# Recognizing a mixed surface on RecA with a nanobody

The target is the recombinase RecA from Nitrososphaerota, and the site poses a problem of mixed chemistry. Aliphatic and aromatic side chains from helices, strands and loops lie beside polar and charged groups. A binder has to cover the greasy parts while finding partners for any polar atoms it takes away from water.

Target sequence: MVLFKNHDNSSKAEIILNLQNILAQNKINSVLYSDSFLKAGFIAKLVEDLKMDVLYLDLDLLYSGYLVSGMLKIPHNLTLFQPTSELLNEMMTKILVNLSTKKSVIIIDSLNGLFNMLNKKKEIGKIVNSYVMLLASIAHSTNSYIVIANMVRFKKEEGWVLSPTGKRLIEAKNGEKILLEKNDQGIILNFLDKNEKFIIPSDSIPL

Starting nanobody: DVQLVESGGGLVQPGGSLRLSCAASESPIAFYPMAWYRQGPGEQRELVAVINSNGSTNYADSVKGRFTISRDNAKNMVYLLMSNLRPEDTAVYYCNRLSPGPWGQGTQVTVSS

The two are predicted to dock like this:
Amino acid sequence: MVLFKNHDNSSKAEIILNLQNILAQNKINSVLYSDSFLKAGFIAKLVEDLKMDVLYLDLDLLYSGYLVSGMLKIPHNLTLFQPTSELLNEMMTKILVNLSTKKSVIIIDSLNGLFNMLNKKKEIGKIVNSYVMLLASIAHSTNSYIVIANMVRFKKEEGWVLSPTGKRLIEAKNGEKILLEKNDQGIILNFLDKNEKFIIPSDSIPL
Amino acid sequence: DVQLVESGGGLVQPGGSLRLSCAASESPIAFYPMAWYRQGPGEQRELVAVINSNGSTNYADSVKGRFTISRDNAKNMVYLLMSNLRPEDTAVYYCNRLSPGPWGQGTQVTVSS
Repeated sequence: MVLFKNHDNSSKAEIILNLQNILAQNKINSVLYSDSFLKAGFIAKLVEDLKMDVLYLDLDLLYSGYLVSGMLKIPHNLTLFQPTSELLNEMMTKILVNLSTKKSVIIIDSLNGLFNMLNKKKEIGKIVNSYVMLLASIAHSTNSYIVIANMVRFKKEEGWVLSPTGKRLIEAKNGEKILLEKNDQGIILNFLDKNEKFIIPSDSIPL
Repeated sequence: DVQLVESGGGLVQPGGSLRLSCAASESPIAFYPMAWYRQGPGEQRELVAVINSNGSTNYADSVKGRFTISRDNAKNMVYLLMSNLRPEDTAVYYCNRLSPGPWGQGTQVTVSS
């Protein structure tokens, strides 16, 4: 469980039109969401704006539906990976080789999906943590980026909390935490550790 | 690199059926989504059906209820069963890993009265 608190003296949120430089190098970029449509919109905009190859671990399977519906165009820089629990190691090996040889962005969509896929395994937290830490290490060694989508929910007395299965991984990583929120103008990117907010206008989001 | 060979196309009358096959080699397909695309005369290539690695499927509205995508990971095969074919289904059909390549030669489907 993680409580997200902001000091209320922050500056006004800035409009951001291009996410190409939004990701932090040498950190795990944790995207925190409570609404799957906000997550999908943010990731779609991010992939559209990135100028590098994207390796996309697609566990929630929402993105493929948007492509077939025609709501999204198929990005030229995107490779989707959809393992079963039996094939996870083989797929991870292929991703790690790619990250070690070419500057890329690895997106895990989502950490909750990864836990759900491995729900029958002993010590699932250690397994997931090992995969994430290995991916992060290899990504950082080649100036690549790592993005992990994490579901959160608001509890009245505790604020925003992570799902029980994802809690330890985020707290151990000293990552960049980006909480997704929505207003009438678009998607708000709330950088919790920096007390900074940006707004992606609704008309710039491909969904 | 994966190599994809499409087959099963042909000439068929409206209302007819065809089953397309996609044989993958040089790389397994098991942990990728797989898709069928089509490109009609003078048109851009469009996505018509997706099958995710877990077997769940998604279809473009224009083919929903008439086309069925399936996969056999052990044989490294993807299929498209097309029923109640219409003249506007006339196209070259391609399979792919729901990504911008590589493309095979495709298989021509012609629906003609």

Residues are numbered sequentially along each chain, without an antibody numbering scheme. Every structure here, and every gain, loss or tie, is estimated by computation rather than measured. Each design is made from the best one so far, the incumbent, and compared with it. All swaps are in the nanobody.

## Ser53Asn

Ser53Asn is predicted to impair binding severely. In the starting design, Ser53 of CDR2 lies against the target's Gln82 and hydrogen-bonds with it through both backbone and side chain. The asparagine variant yields no reliable pose. A longer amide may be unable to reproduce the close geometry of the small hydroxyl.

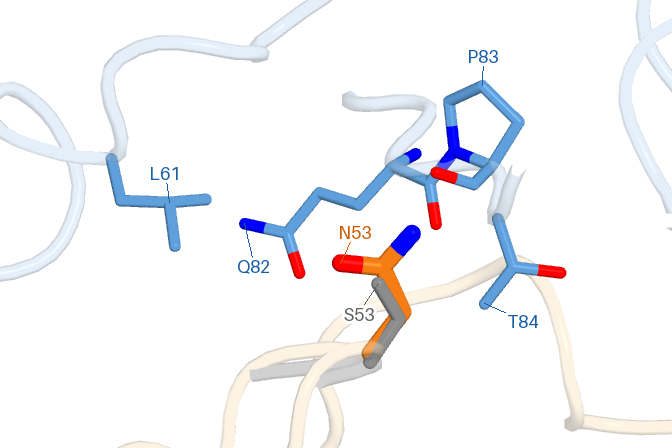
Ser53Asn, laid onto the earlier pose near the target's Leu61, Gln82, Pro83 and Thr84, with the old side chain gray, the new one orange and target residues blue. Dashes in these pictures mark polar contacts in a single prediction; the text counts only contacts that most of the models share.

## Ala30Arg and Ser53Thr

Together, Ala30Arg and Ser53Thr rank far worse. Ala30 of CDR1 only grazes the target's Gln82 and Leu87. Arginine brings bulk and charge there, while threonine adds a methyl group to the hydrogen-bonding position 53. No dependable complex emerges, and this design cannot apportion the blame.

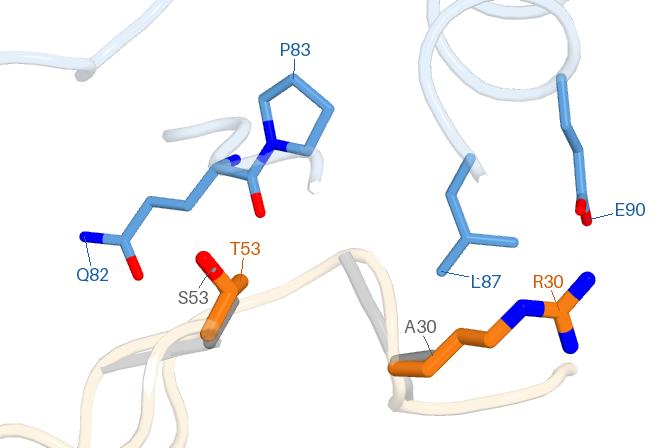
Ala30Arg and Ser53Thr, laid onto the earlier pose near the target's Gln82, Pro83, Leu87 and Glu90.

## Phe31Gly and Pro100Phe

The design with Phe31Gly and Pro100Phe underperforms badly in silico. Phe31 of CDR1 rests on the target's Phe81, Pro83, Leu87, Glu90, Met91 and Lys94, and its backbone bonds to that of Gln82. Pro100 of CDR3 touches the target's His76. Glycine removes a well-surrounded ring and phenylalanine replaces a compact, rigid residue, so either could explain why the pose becomes uncertain.

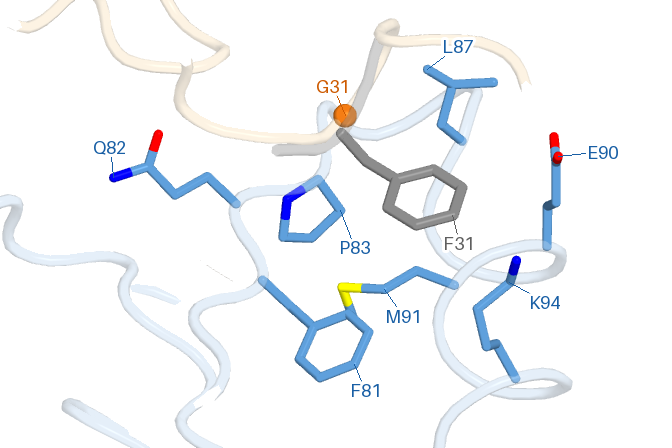
Phe31Gly, laid onto the earlier pose among target residues including Phe81, Leu87, Met91 and Lys94.

## Phe31Ser

Phe31Ser alone ranks far worse, again without a trustworthy pose. Serine could in principle keep the backbone bond to the target's Gln82, but it cannot cover Leu87, Met91 and the hydrocarbon stem of Lys94. The ring therefore appears to be an anchor.

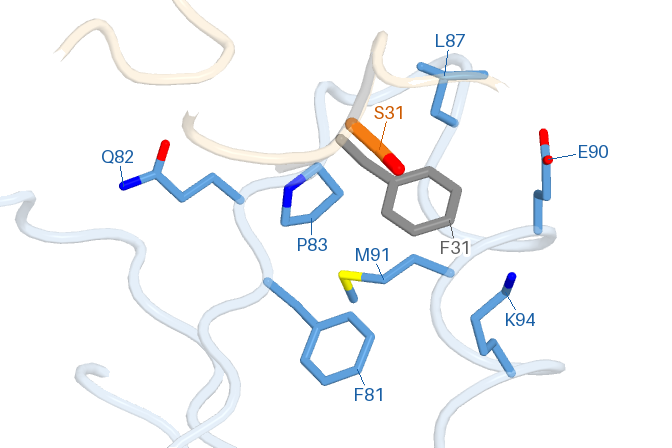
Phe31Ser, laid onto the earlier pose among target residues including Phe81, Leu87, Met91 and Lys94.

## Pro33Ile

Pro33Ile is predicted to improve binding greatly and becomes the incumbent. Proline at this CDR1 position touches the target's Leu80 and Gln82. Isoleucine keeps both and reaches Ser64 and Val68, plausibly filling nonpolar space between strand and helix.

The surrounding interface shifts too. The nanobody's Glu26 backbone bonds to the target's Lys94, Pro28 meets Glu90, and Asn58 bonds to the Val68 backbone. The nanobody's Phe31, Tyr37 and Leu47 lose contact with Phe81, Ile74 and Leu67, respectively.

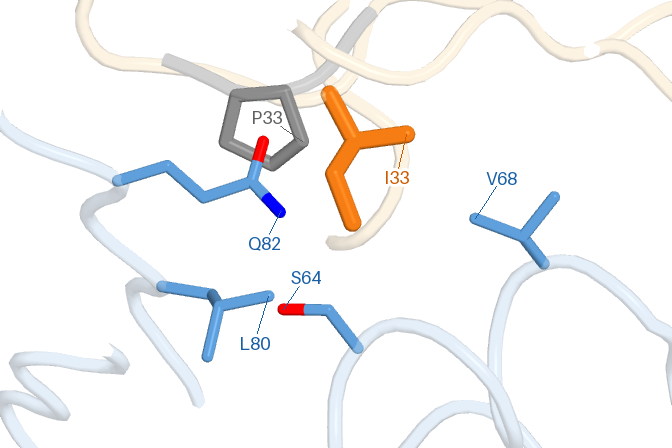
Pro33Ile with the target's Ser64, Val68, Leu80 and Gln82.

## Ser53Thr

On its own, Ser53Thr ranks worse than the new incumbent. Like serine, threonine lies against the target's Gln82 and hydrogen-bonds to it, so the contacts do not explain the loss. Taken with the asparagine result, it suggests little tolerance for extra bulk here.

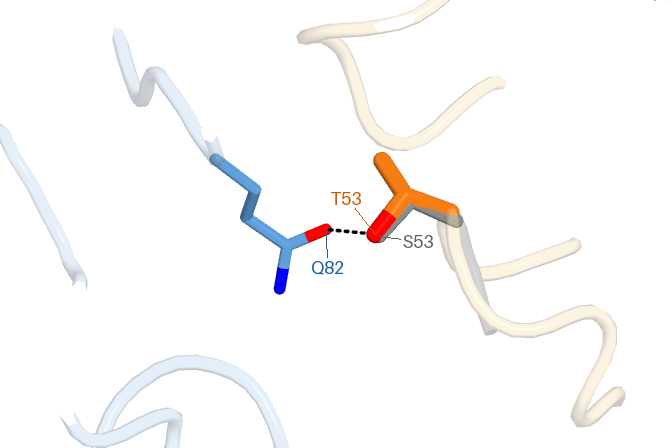
Ser53Thr beside the target's Gln82.

## Asn52Arg

Asn52Arg leaves predicted binding about the same and is not kept. Asn52 of CDR2 touches the target's Val68 and hydrogen-bonds to Gln82. Arginine instead lies along Gln82, bonds to Ser64 and forms a salt bridge with the target's Asp58. The nanobody's Ser53 and Pro100 gain contacts while Glu26, Pro28 and Phe31 lose some. The new ion pair seems to be part of an even trade.

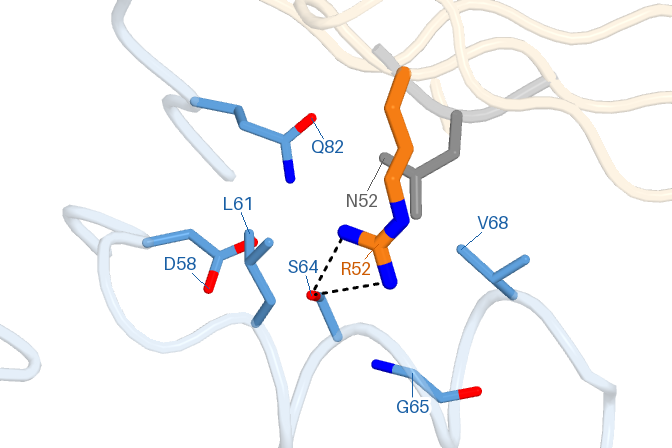
Asn52Arg with target residues including Asp58, Ser64, Val68 and Gln82.

## Ser27Asp and Val50Ser

Ser27Asp with Val50Ser outperforms the incumbent in silico, and both swaps carry forward. In CDR1, aspartate turns a hydrogen bond with the target's Lys94 into a salt bridge. In CDR2, serine touches the target's Val68 as valine does.

Elsewhere, the nanobody's Leu47 meets Val68, Pro100 meets Ile74 and Ser53 bonds to the Gln82 backbone, while Glu26, Pro28 and Phe31 give up contacts. Charge pairing is an attractive explanation, but neither swap is tested alone.

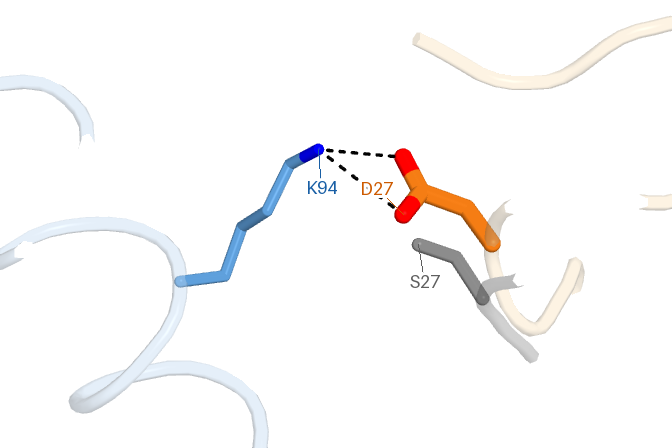
Ser27Asp beside the target's Lys94.

## Ala30Gly

With Ala30Gly the ranking is essentially unchanged, so alanine stays. Its methyl group lies at the fringe of the site, near the target's Gln82, Pro83 and Leu87. Glycine makes a backbone hydrogen bond with the target's Thr84, and the nanobody's Phe31 regains Leu87. Greater loop flexibility may offset these gains.

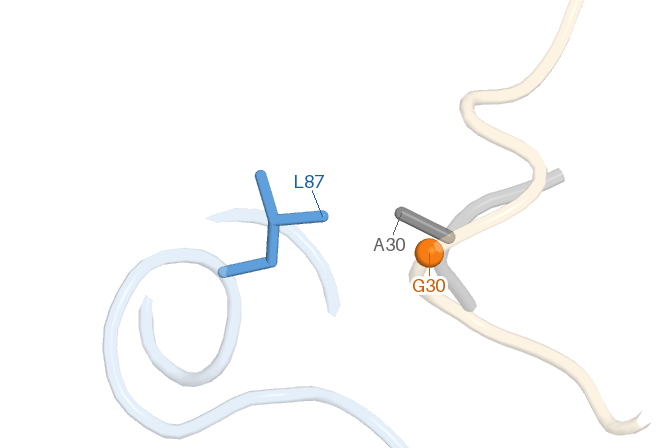
Ala30Gly near the target's Leu87.

## Tyr32Leu

Tyr32Leu ranks level with the incumbent and is set aside. Tyr32 of CDR1 lies against the target's Phe81, whereas leucine merely brushes Leu80 and Phe81. The nanobody's Phe31 now reaches Phe81, and its Arg97 exchanges contact with Thr79 for a hydrogen bond to the Leu78 backbone. These adjustments may compensate for the missing ring.

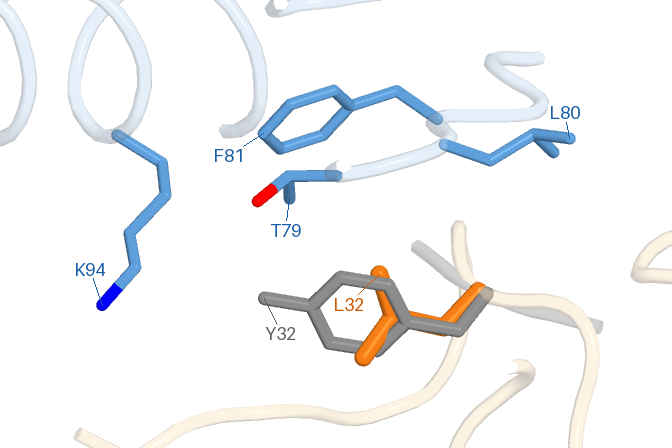
Tyr32Leu with the target's Thr79, Leu80, Phe81 and Lys94.

## Tyr32Phe

Tyr32Phe is predicted to impair binding. The ring still meets the target's Phe81, but the nanobody's Arg97 again leaves Thr79, this time with nothing gained. The hydroxyl may help organize this region, although leucine shows that it is dispensable. The contacts give only a partial explanation.

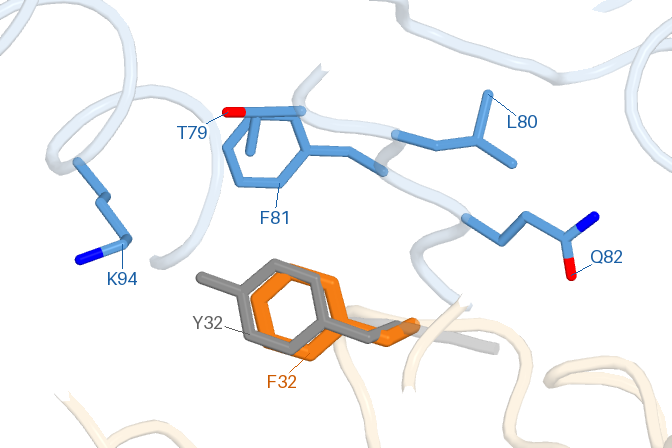
Tyr32Phe with target residues including Thr79, Phe81 and Lys94.

## Phe31Val and Ser53Arg

Combining Phe31Val with Ser53Arg gives a design that ranks far worse and has no credible pose. Valine is nonpolar but probably too short to replace the ring against the target's Glu90, Met91 and Lys94. Arginine puts a long cation where serine bonds closely to the target's Gln82. Both positions have already proved sensitive, and either swap could be responsible.

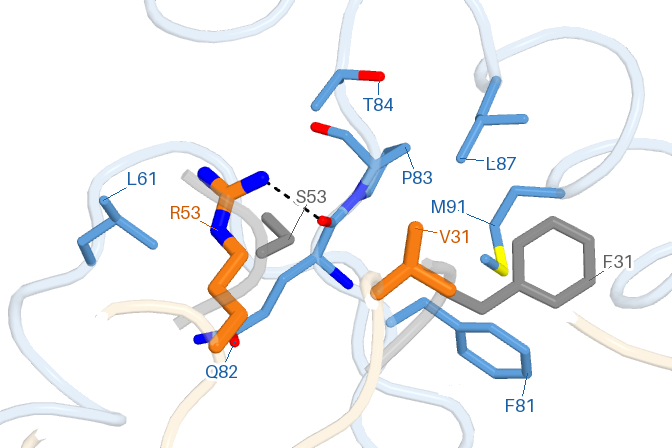
Phe31Val and Ser53Arg, laid onto the earlier pose near target residues including Phe81, Gln82, Leu87 and Met91.

## Ser99Pro

Ser99Pro is predicted to improve binding and takes over as the incumbent. Ser99 of CDR3 scarcely reaches the target's Ile74, while proline nestles against Ile74, Pro75, Leu78 and Leu80. Its compact ring probably suits this hydrophobic patch and may also steady the loop. The gain comes although the nanobody's Leu98 leaves Leu67, Pro100 leaves Ile74 and Ser53 loses its bond to the Gln82 backbone.

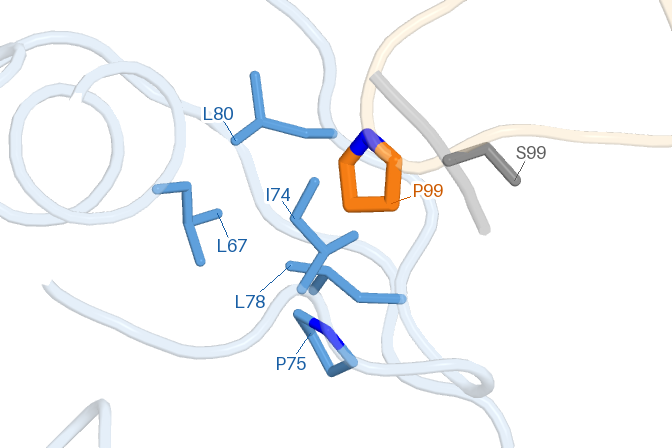
Ser99Pro with the target's Leu67, Ile74, Pro75, Leu78 and Leu80.

## Pro99Phe

Pro99Phe underperforms by a wide margin in silico. Phenylalanine keeps proline's partners and adds the target's Leu67. However, the nanobody's Phe31 loses contact with Lys94, and Asn52 loses its hydrogen bond to Gln82. The larger ring may displace the other loops, or the loss of proline's backbone constraint may be costly.

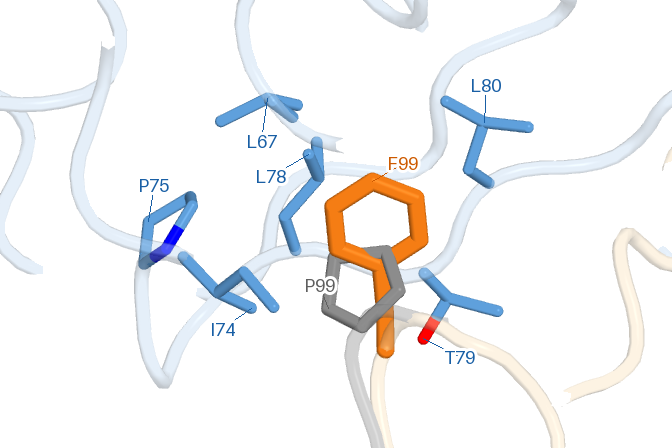
Pro99Phe with target residues including Leu67, Ile74, Pro75, Leu78 and Leu80.

## Ile33Trp

Ile33Trp ranks far worse. Tryptophan touches the same target residues as isoleucine: Val68, Leu80 and Gln82. Yet the nanobody's Asn52 no longer bonds to Gln82, and Leu98 parts from Ile74. The indole probably overfills the space and disturbs its neighbors.

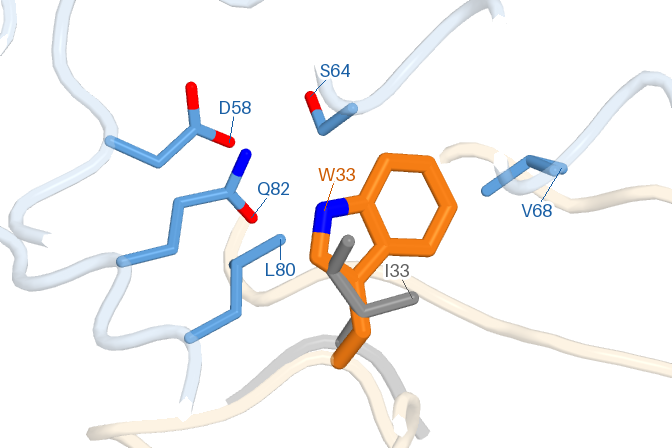
Ile33Trp with the target's Asp58, Ser64, Val68, Leu80 and Gln82.

## Ile33Leu

Ile33Leu makes little difference to predicted binding, and isoleucine is retained. Leucine keeps the target's Val68 and Gln82 but not Leu80, while the nanobody's Ser53 moves a hydrogen bond from the Gln82 side chain to its backbone. Moderate aliphatic size seems to matter more than exact branching.

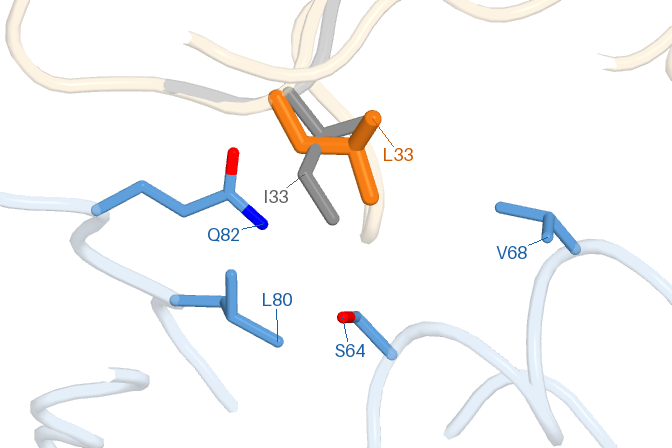
Ile33Leu with the target's Ser64, Val68, Leu80 and Gln82.

## The resulting nanobody

The best design carries Ser27Asp, Pro33Ile, Val50Ser and Ser99Pro. It ranks far better than the start, and its interface is predicted with confidence.

Final sequence: DVQLVESGGGLVQPGGSLRLSCAASEDPIAFYIMAWYRQGPGEQRELVASINSNGSTNYADSVKGRFTISRDNAKNMVYLLMSNLRPEDTAVYYCNRLPPGPWGQGTQVTVSS

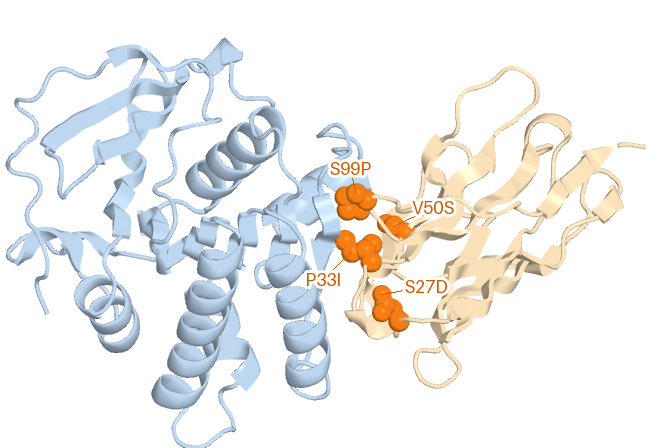
The whole final complex, with the target pale blue, the nanobody pale orange and the side chains that differ from the start as orange spheres.

## What this site asks of a binder

The predictions favor nonpolar side chains of well-matched size. The nanobody's Phe31 covers the target's Leu87, Glu90, Met91 and Lys94. Isoleucine or leucine at position 33 sits between the target's Val68 and Gln82, and proline at position 99 fits against Ile74, Pro75, Leu78 and Leu80.

Among the polar contacts, the target's Gln82 is central, bonding to the nanobody's Phe31 backbone, Asn52 and Ser53. Serine is preferred at position 53, while position 52 also accepts arginine. Asp27 pairs with the target's Lys94, though its benefit is seen only together with Ser50. Position 30 tolerates glycine, and position 32 does as well with leucine as with tyrosine, but less well with phenylalanine.

The predictions argue against shrinking position 31, enlarging position 53, or placing large aromatic rings at 33 or 99. An added contact appears worthwhile only when the rest of the interface can accommodate it.